Designing a minibinder for NADH-quinone oxidoreductase subunit C

The target is bacterial NADH-quinone oxidoreductase subunit C.

Target sequence: MSDTVLIDKVKTRFGAKVLESHDFRGDQTLTVEKSIIVELLEWLRDDPETDMCYLMDLTCVDYLDRKKERFEVVYHLFSLKFNHRIRIKCPVDEDDCEIDSVCPLFKSANWYEREVWDMYGVKFRNHPKLKRILLYEDFKGHPLRKDYPVNKRQPLIGPMN

Starting binder: MSLKEYIEEFRKLRERIEDWDDPLKILLTRLTGIVLAINDPEDKEEFFEEYKEMLEELKRKYG

Predicted starting complex, target first:
């Protein structure tokens, strides 16, 4: 019951900006235009009926040659109060390879967004310190991109102090 | 409390949660992975300063 109500509330509030929705094996998922990500997540966090207080995970999928938009940034939110979770997907075009940071909303996003930048090369606008976090500063390329050369050898972890 | 001790506390809390699909286990697993992999010691320290309060809260609720 609550899953259907939550999806309907989001669709009512954001209209055509909600591109797809589904419930698969009890997991609810919304695909939305990237332009609403900050507003959507802020509402999901702050509305007393949703109370999505934890960003469990923030990941990226590379759909090279399988979708129009090459990248998909994926947000996993959780309400401790209601024991509910939701997945939010944002398609990101390679030619406009950026999305607004949600760091103002969730502390953990700082680190997840740096990981996505490091591994996939999706930029997070207004991130306070968008730098590589796993690979060293002068590492070339983004190794989780599907077209990253598998036979190219670089250290994955750079020099330590 | 040292950085190493905080990493161990994350591991212990995560292990108490038996359901691998539990959202808090997923979160703790992700945070543990990040801290172990962070290349800059200053980033490691900043990470732990930001998450000390969350770890204590989760310990109260699930410890």
């Amino acid at each position: 019951m609550s899953d259907t109500v939550l999806i309907d509330k989001v669709k009512t509030r954001f209209g055509a900006k909600v591109l797809e929705s589904h419930d698969f094996r009890g997991d609810q998922t919304l695909t939305v235009e990237k332009s609403i990500i900050v507003e959507l997540l802020e509402w999901l966090r702050d509305d007393p009926e949703t109370d999505m207080c934890y960003l469990m995970d923030l990941t990226c999928v590379d759909y090279l040659d399988r979708k129009k938009e090459r990248f998909e940034v994926v947000y996993h939110l959780f309400s401790l109060k209601f024991n509910h979770r939701i997945r939010i997907k944002c398609p990101v075009d390679e030619d406009d390879c950026e999305i607004d940071s949600v760091c103002p909303l969730f502390k953990s996003a700082n680190w997840y967004e740096r990981e996505v930048w490091d591994m996939y090369g999706v930029k997070f606008r207004n991130h306070p310190k968008l730098k590589r976090i796993l690979l060293y500063e002068d590492f070339k390329g983004h190794p989780l991109r599907k077209d990253y050369p598998v036979n190219k050898r670089q250290p994955l972890i750079g020099p330590m102090n | 409390m040292s950085l190493k001790e905080y990493i161990e506390e994350f591991r212990k809390l995560r292990e108490r949660i038996e359901d691998w699909d539990d959202p808090l286990k997923i979160l703790l697993t992700r945070l543990t992975g990040i801290v172990l992999a962070i290349n800059d010691p200053e980033d490691k320290e900043e990470f732990f300063e930001e998450y000390k309060e969350m770890l204590e809260e989760l310990k109260r609720k699930y410890g």

Every structure and outcome here is a computed prediction, not a laboratory measurement.

1. How do the binder replacements L27R, A37P and E46I alter the interaction? Leu27 rests on target Met56, Ala37 grazes target Ile133 and Leu134, and Glu46 lies against target Trp111 while forming a salt bridge with target Lys129. Prediction: The modelled interaction is greatly diminished. No reliable bound arrangement emerges. A charge in a hydrophobic contact, a proline in a helix and a lost salt bridge could each contribute.

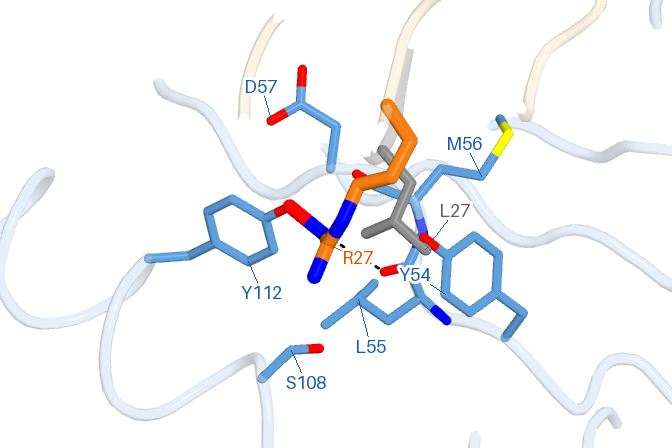
L27R is shown near target Tyr54, Met56 and Tyr112, with the old side chain gray, the new one orange and target residues blue. These views use one predicted model apiece and draw its polar contacts as dashes; the text counts only contacts that most of the models share.

2. What is the expected effect of I38W, N39W and D43I? Binder Ile38 touches target Trp111 and Ile133, its loop neighbour Asn39 brushes target Ile133 and Leu134, and binder Asp43 meets target Trp111 and pairs with target Arg114 and Lys129. Prediction: Binding is expected to fall sharply. The binder's placement becomes uncertain, perhaps because two tryptophans crowd the loop or because isoleucine cannot form salt bridges.

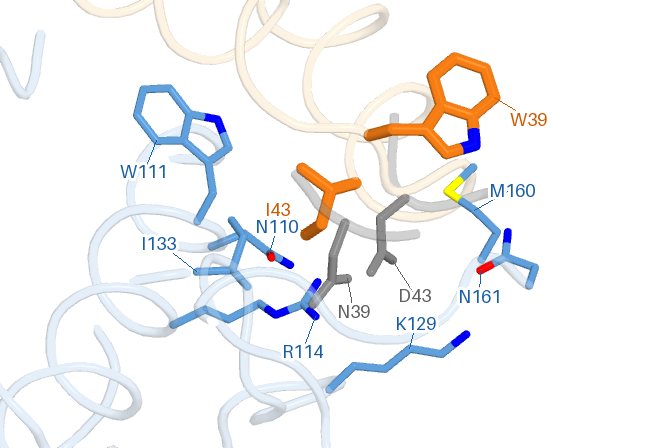
D43I and N39W are shown near target Trp111, Arg114, Lys129 and Ile133.

3. Would R30Y make the binder better or worse? Arg30, in its second helix, lies against target Tyr112 and forms salt bridges with target Asp57 and Glu115. Prediction: Far worse in computed binding. No dependable complex forms. A bulky, neutral tyrosine is probably ill shaped to engage both acids.

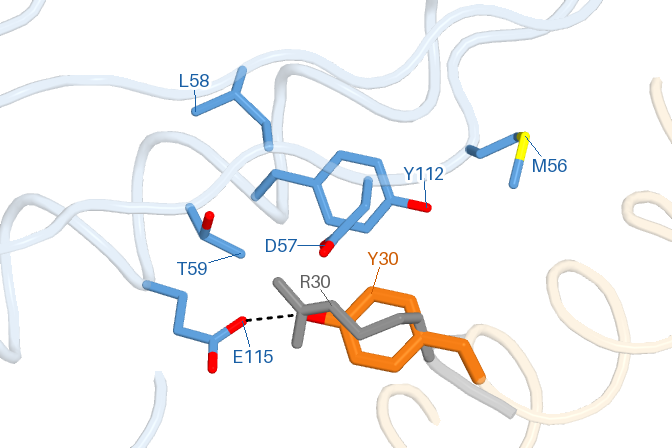
R30Y is shown near target Asp57, Tyr112 and Glu115.

4. How does E50K alter the interaction? Glu50, in the binder's third helix, hydrogen-bonds to target Trp111. Prediction: The modelled interaction is much weaker. The binder cannot be placed with confidence. Tryptophan's ring NH needs a hydrogen-bond acceptor, and lysine's inability to serve as one is a likely cause.

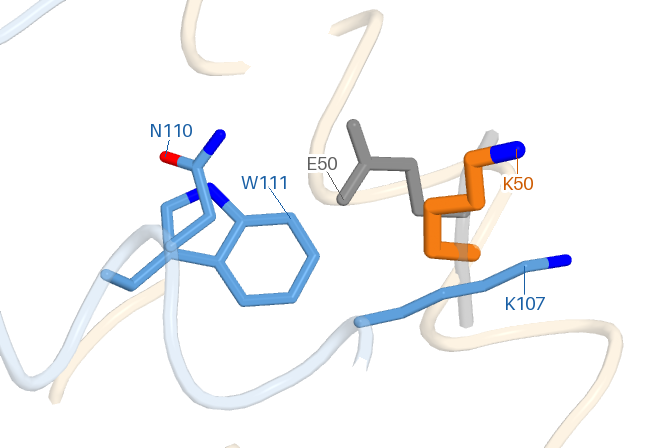
E50K is shown near target Lys107, Asn110 and Trp111.

5. What should we expect from R30E, which reverses the charge of the binder arginine bridging target Asp57 and Glu115? Prediction: Binding is expected to diminish. The bound arrangement is uncertain, plausibly because the two acids repel glutamate. The contacts do not explain why this costs less than tyrosine.

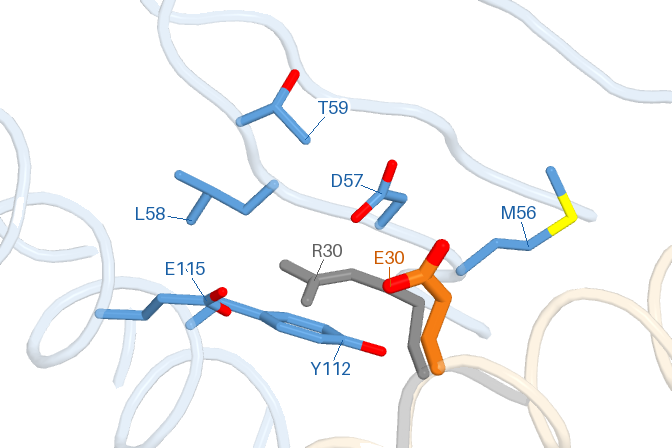
R30E is shown beside target Asp57, Tyr112 and Glu115.

6. Would L24D help or hurt? Leu24, early in the binder's second helix, leans on target Phe78. Prediction: It hurts computed binding badly. No convincing placement is found. Aspartate favors water and is probably a poor partner for this hydrophobic ring.

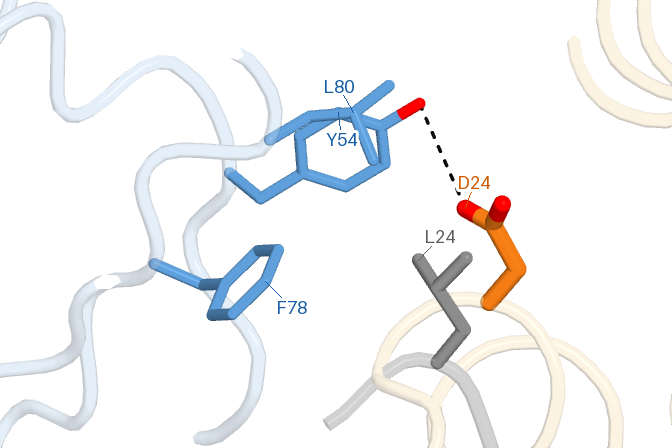
L24D is shown near target Tyr54, Phe78 and Leu80.

7. How does I38Y change the interaction? Ile38, in the binder's loop, nestles against target Trp111 and Ile133. Prediction: The modelled interaction is greatly diminished. The complex is no longer well defined, suggesting that a long aromatic side chain fits poorly where compact isoleucine sits.

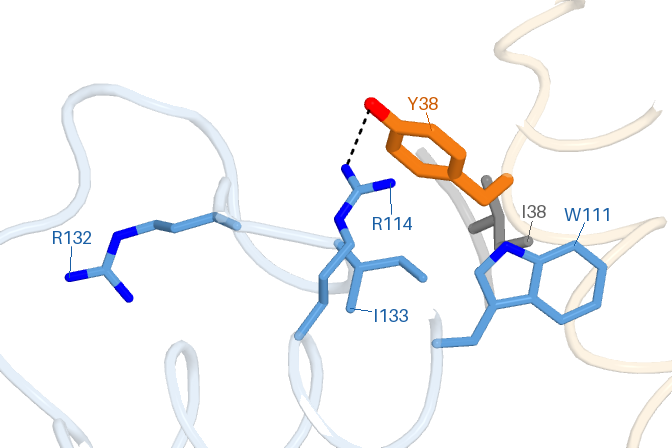
I38Y is shown near target Trp111, Arg114 and Ile133.

8. What is the expected effect of E46W? Binder Glu46 touches target Trp111 and pairs with target Lys129. Prediction: Binding is expected to drop steeply. There is no trustworthy bound structure to inspect, but losing the charge pair and adding bulk are both plausible causes.

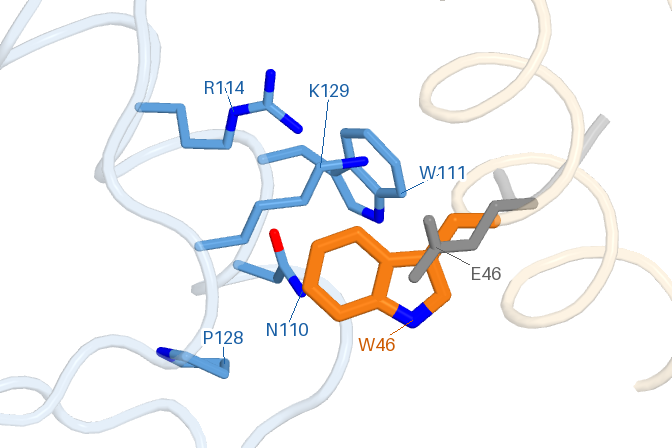
E46W is laid onto the earlier design's pose, near target Trp111, Arg114 and Lys129.

9. Would E50D make the binder better or worse? It shortens the acid that hydrogen-bonds to target Trp111. Prediction: Better in computed binding, so E50D joins the running best. Asp50 keeps the hydrogen bond. Elsewhere, binder Leu31 gains contact with target Tyr112, while binder Asp43 loses contact with target Trp111. The shorter acceptor may let the helices settle more favorably against the target.

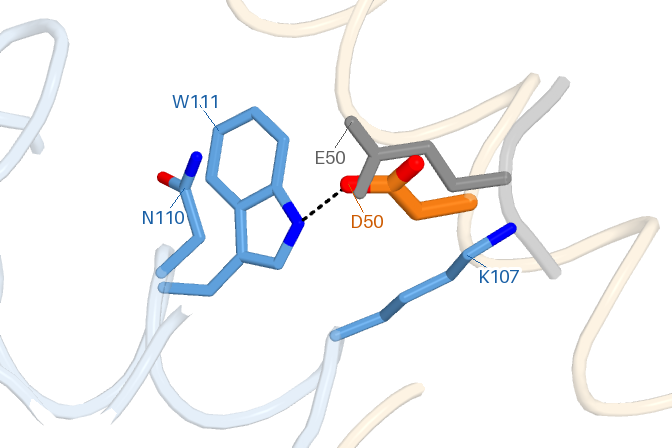
E50D is shown near target Lys107, Asn110 and Trp111.

10. How do R30L, E46Q and F47N alter the interaction? Binder Arg30 pairs with target Asp57 and Glu115, binder Glu46 pairs with target Lys129, and both Glu46 and binder Phe47 touch target Trp111. Prediction: The modelled interaction is far weaker than in the running best. No clear binding mode remains. Salt bridges and an aromatic contact are removed together, so their shares of the loss cannot be separated.

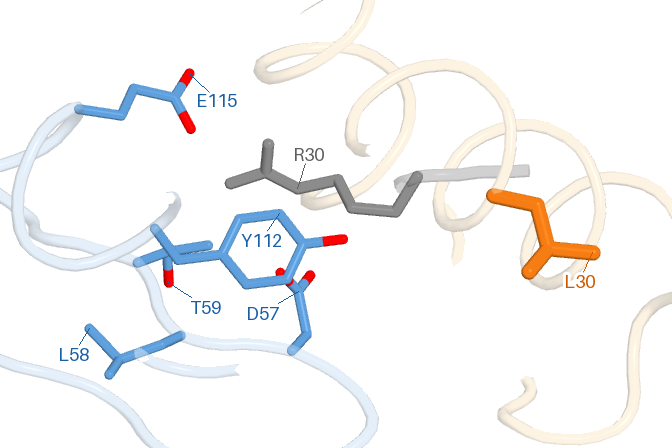
R30L is shown near target Asp57, Tyr112 and Glu115.

11. What should we expect from R30H? Binder Arg30 rests on target Tyr112 and bridges target Asp57 and Glu115. Prediction: Binding is expected to diminish. His30 still touches the tyrosine and hydrogen-bonds to both acids, but binder Asp21 loses its salt bridge to target Arg85. In this design, hydrogen bonds seem to replace arginine's charge pairs only partly.

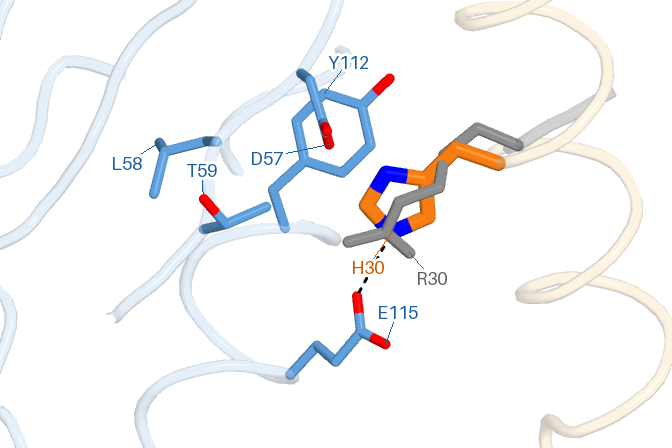
R30H is shown near target Asp57, Tyr112 and Glu115.

12. Would M54P help or hurt? Met54, in the binder's third helix, sits against target Ser108. Prediction: It hurts computed binding. Pro54 makes no lasting target contact. Binder Ile26, Asp43 and Tyr51 gain contacts, but binder Leu31 leaves target Tyr112, and binder Glu53 loses a salt bridge to target Lys107. Proline probably distorts the helix.

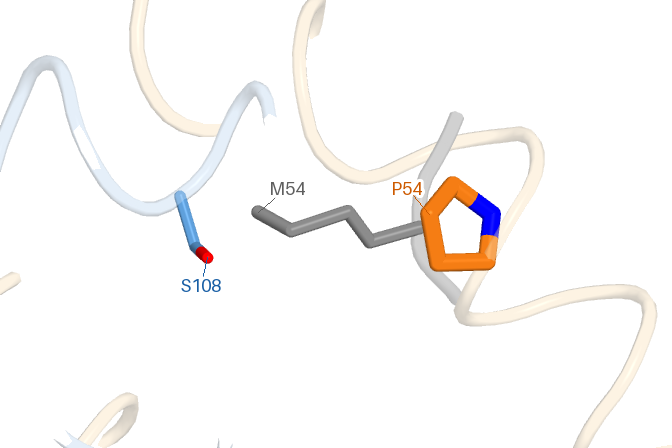
M54P is shown near target Ser108.

13. How does Y51F alter the interaction? In the running best, binder Tyr51 has no consistent contact with the target. Prediction: The modelled interaction is enhanced, and Y51F is carried forward with E50D. Phe51 presses against target Lys107, Ser108 and Trp111. Binder Ile26 and Asp43 regain contact with target Met56 and Trp111 respectively, although binder Glu53 loses its salt bridge to target Lys107. Removing the hydroxyl may let the ring sit closer.

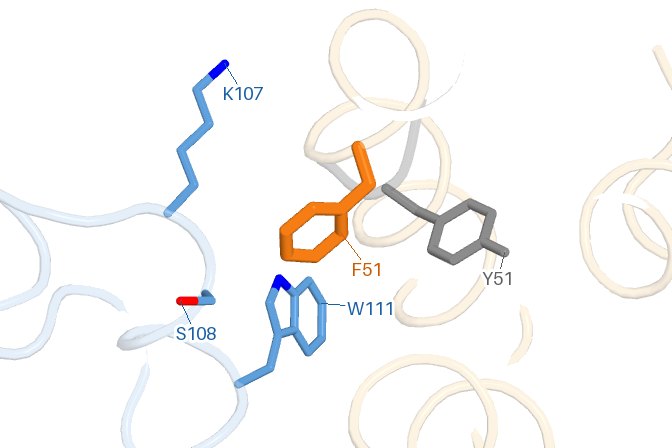
Y51F is shown near target Lys107, Ser108 and Trp111.

14. What is the expected effect of I26F, L31P and I38T? Binder Ile26 touches target Met56, binder Leu31 touches target Tyr112, and binder Ile38 touches target Trp111 and Ile133. Prediction: Binding is expected to weaken greatly. The binder finds no reliable seat. Crowding by phenylalanine, helix disruption by proline and threonine's smaller hydrophobic surface are all possible causes.

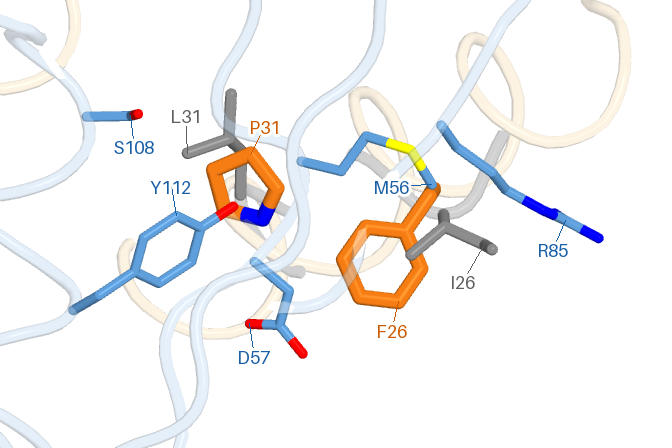
I26F and L31P are shown near target Met56, Arg85 and Tyr112.

15. Would L24F make the binder better or worse? In the running best, binder Leu24 only grazes target Tyr54. Prediction: Far worse in computed binding. Phe24 reaches target Tyr54 and Phe78, but the binder shifts. Its Glu53 regains the salt bridge to target Lys107, while its Asp21 loses the one to target Arg85. Binder Ile26 and Ile34 also come away from target Met56 and Trp111 respectively. The larger ring appears to win local contact at the expense of the wider fit.

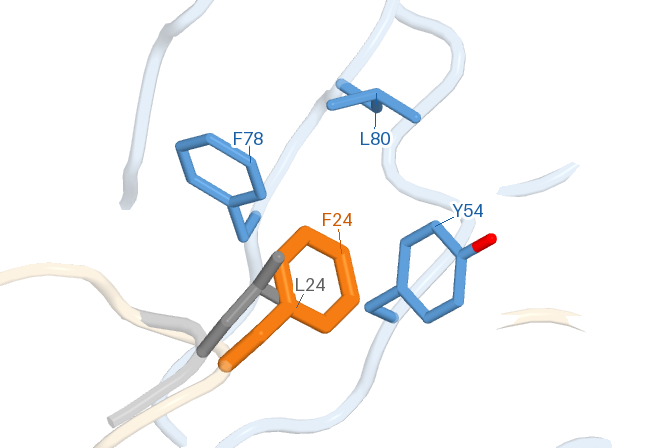
L24F is shown near target Tyr54, Phe78 and Leu80.

16. How does R30H alter the interaction now that the binder carries Phe51? Its Arg30 still touches target Tyr112 and pairs with target Asp57 and Glu115. Prediction: The modelled interaction is essentially unaltered, and the running best keeps arginine. His30 hydrogen-bonds to both acids and lies against target Tyr112 and Glu115, with no losses elsewhere. The packing added by Phe51 may make histidine easier to tolerate.

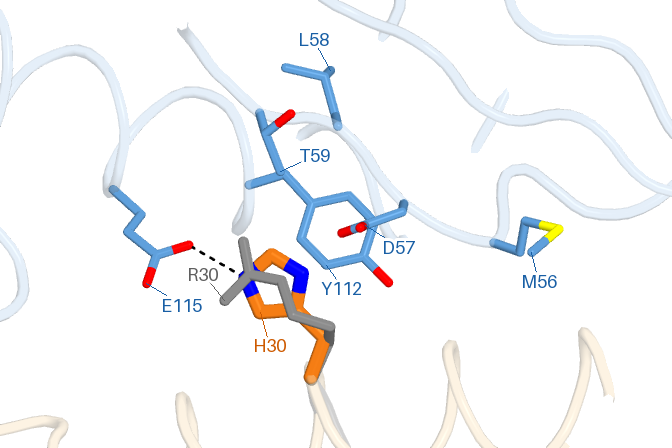
R30H is shown beside target Met56, Asp57, Tyr112 and Glu115.

17. What should we expect from L3K, F48I and F51H? Binder Leu3 and Phe48 have no stable target contacts, while binder Phe51 lies against target Lys107, Ser108 and Trp111. Prediction: Binding is expected to improve, and all three replacements enter the running best. His51 hydrogen-bonds to target Ser108, whereas Lys3 and Ile48 make no lasting contact. Binder Glu57 gains a hydrogen bond to target Tyr54, and binder Ile34 loses contact with target Trp111. The new hydrogen bonds may help, but no single replacement can take the credit.

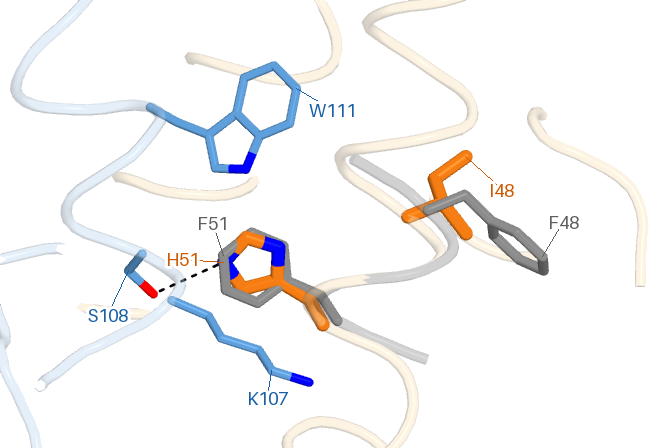
F51H and F48I are shown near target Lys107, Ser108 and Trp111.

The overall best design differs from the start by L3K, F48I, E50D and Y51H. It is predicted to bind far better, with a confidently modelled interface.

Final binder: MSKKEYIEEFRKLRERIEDWDDPLKILLTRLTGIVLAINDPEDKEEFIEDHKEMLEELKRKYG

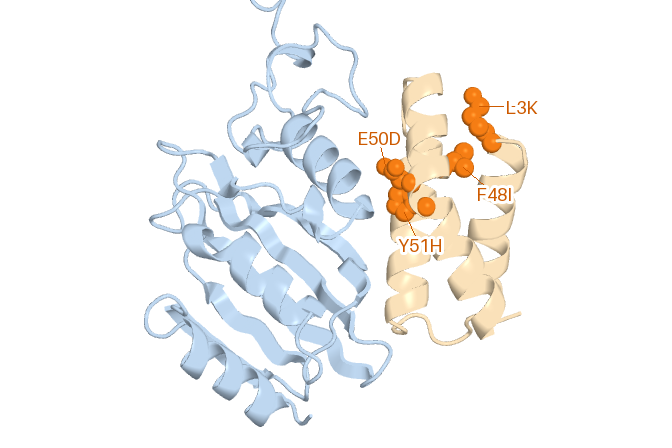
The whole final complex is shown with the target pale blue, the binder pale orange and the side chains that differ from the start as orange spheres.

What does this target want from a binder? The predictions favor hydrophobic side chains on two patches. Binder Pro23, Leu24, Ile26 and Leu27 cover the patch formed by target Tyr54, Met56 and Phe78. Binder Leu31, Ile34, Ile38 and Phe47 cover the one formed by target Trp111, Tyr112 and Ile133. Moderate size seems to matter at binder positions 24 and 38, where leucine and isoleucine fare much better than the aromatic rings tried.

Around these patches, the predictions favor matched polar partners. Binder Arg30 engages target Asp57 and Glu115, and histidine matches it in only one of two backgrounds. Binder Asp21 pairs with target Arg85, and binder Asp43 with target Arg114 and Lys129, while binder Asn39 hydrogen-bonds to the target backbone from Ile133 to Leu135. Binder position 50 does best with a short acid that accepts a hydrogen bond from target Trp111. Position 51 suits a ring smaller than tyrosine's side chain: phenylalanine for packing or, alongside L3K and F48I, histidine for a hydrogen bond to target Ser108.

The predictions argue against aspartate or phenylalanine at binder position 24, tyrosine or glutamate at 30, tyrosine at 38, tryptophan in place of Glu46 and lysine at 50. Every design that adds a proline to a helix also fares worse, though only M54P tests that alone.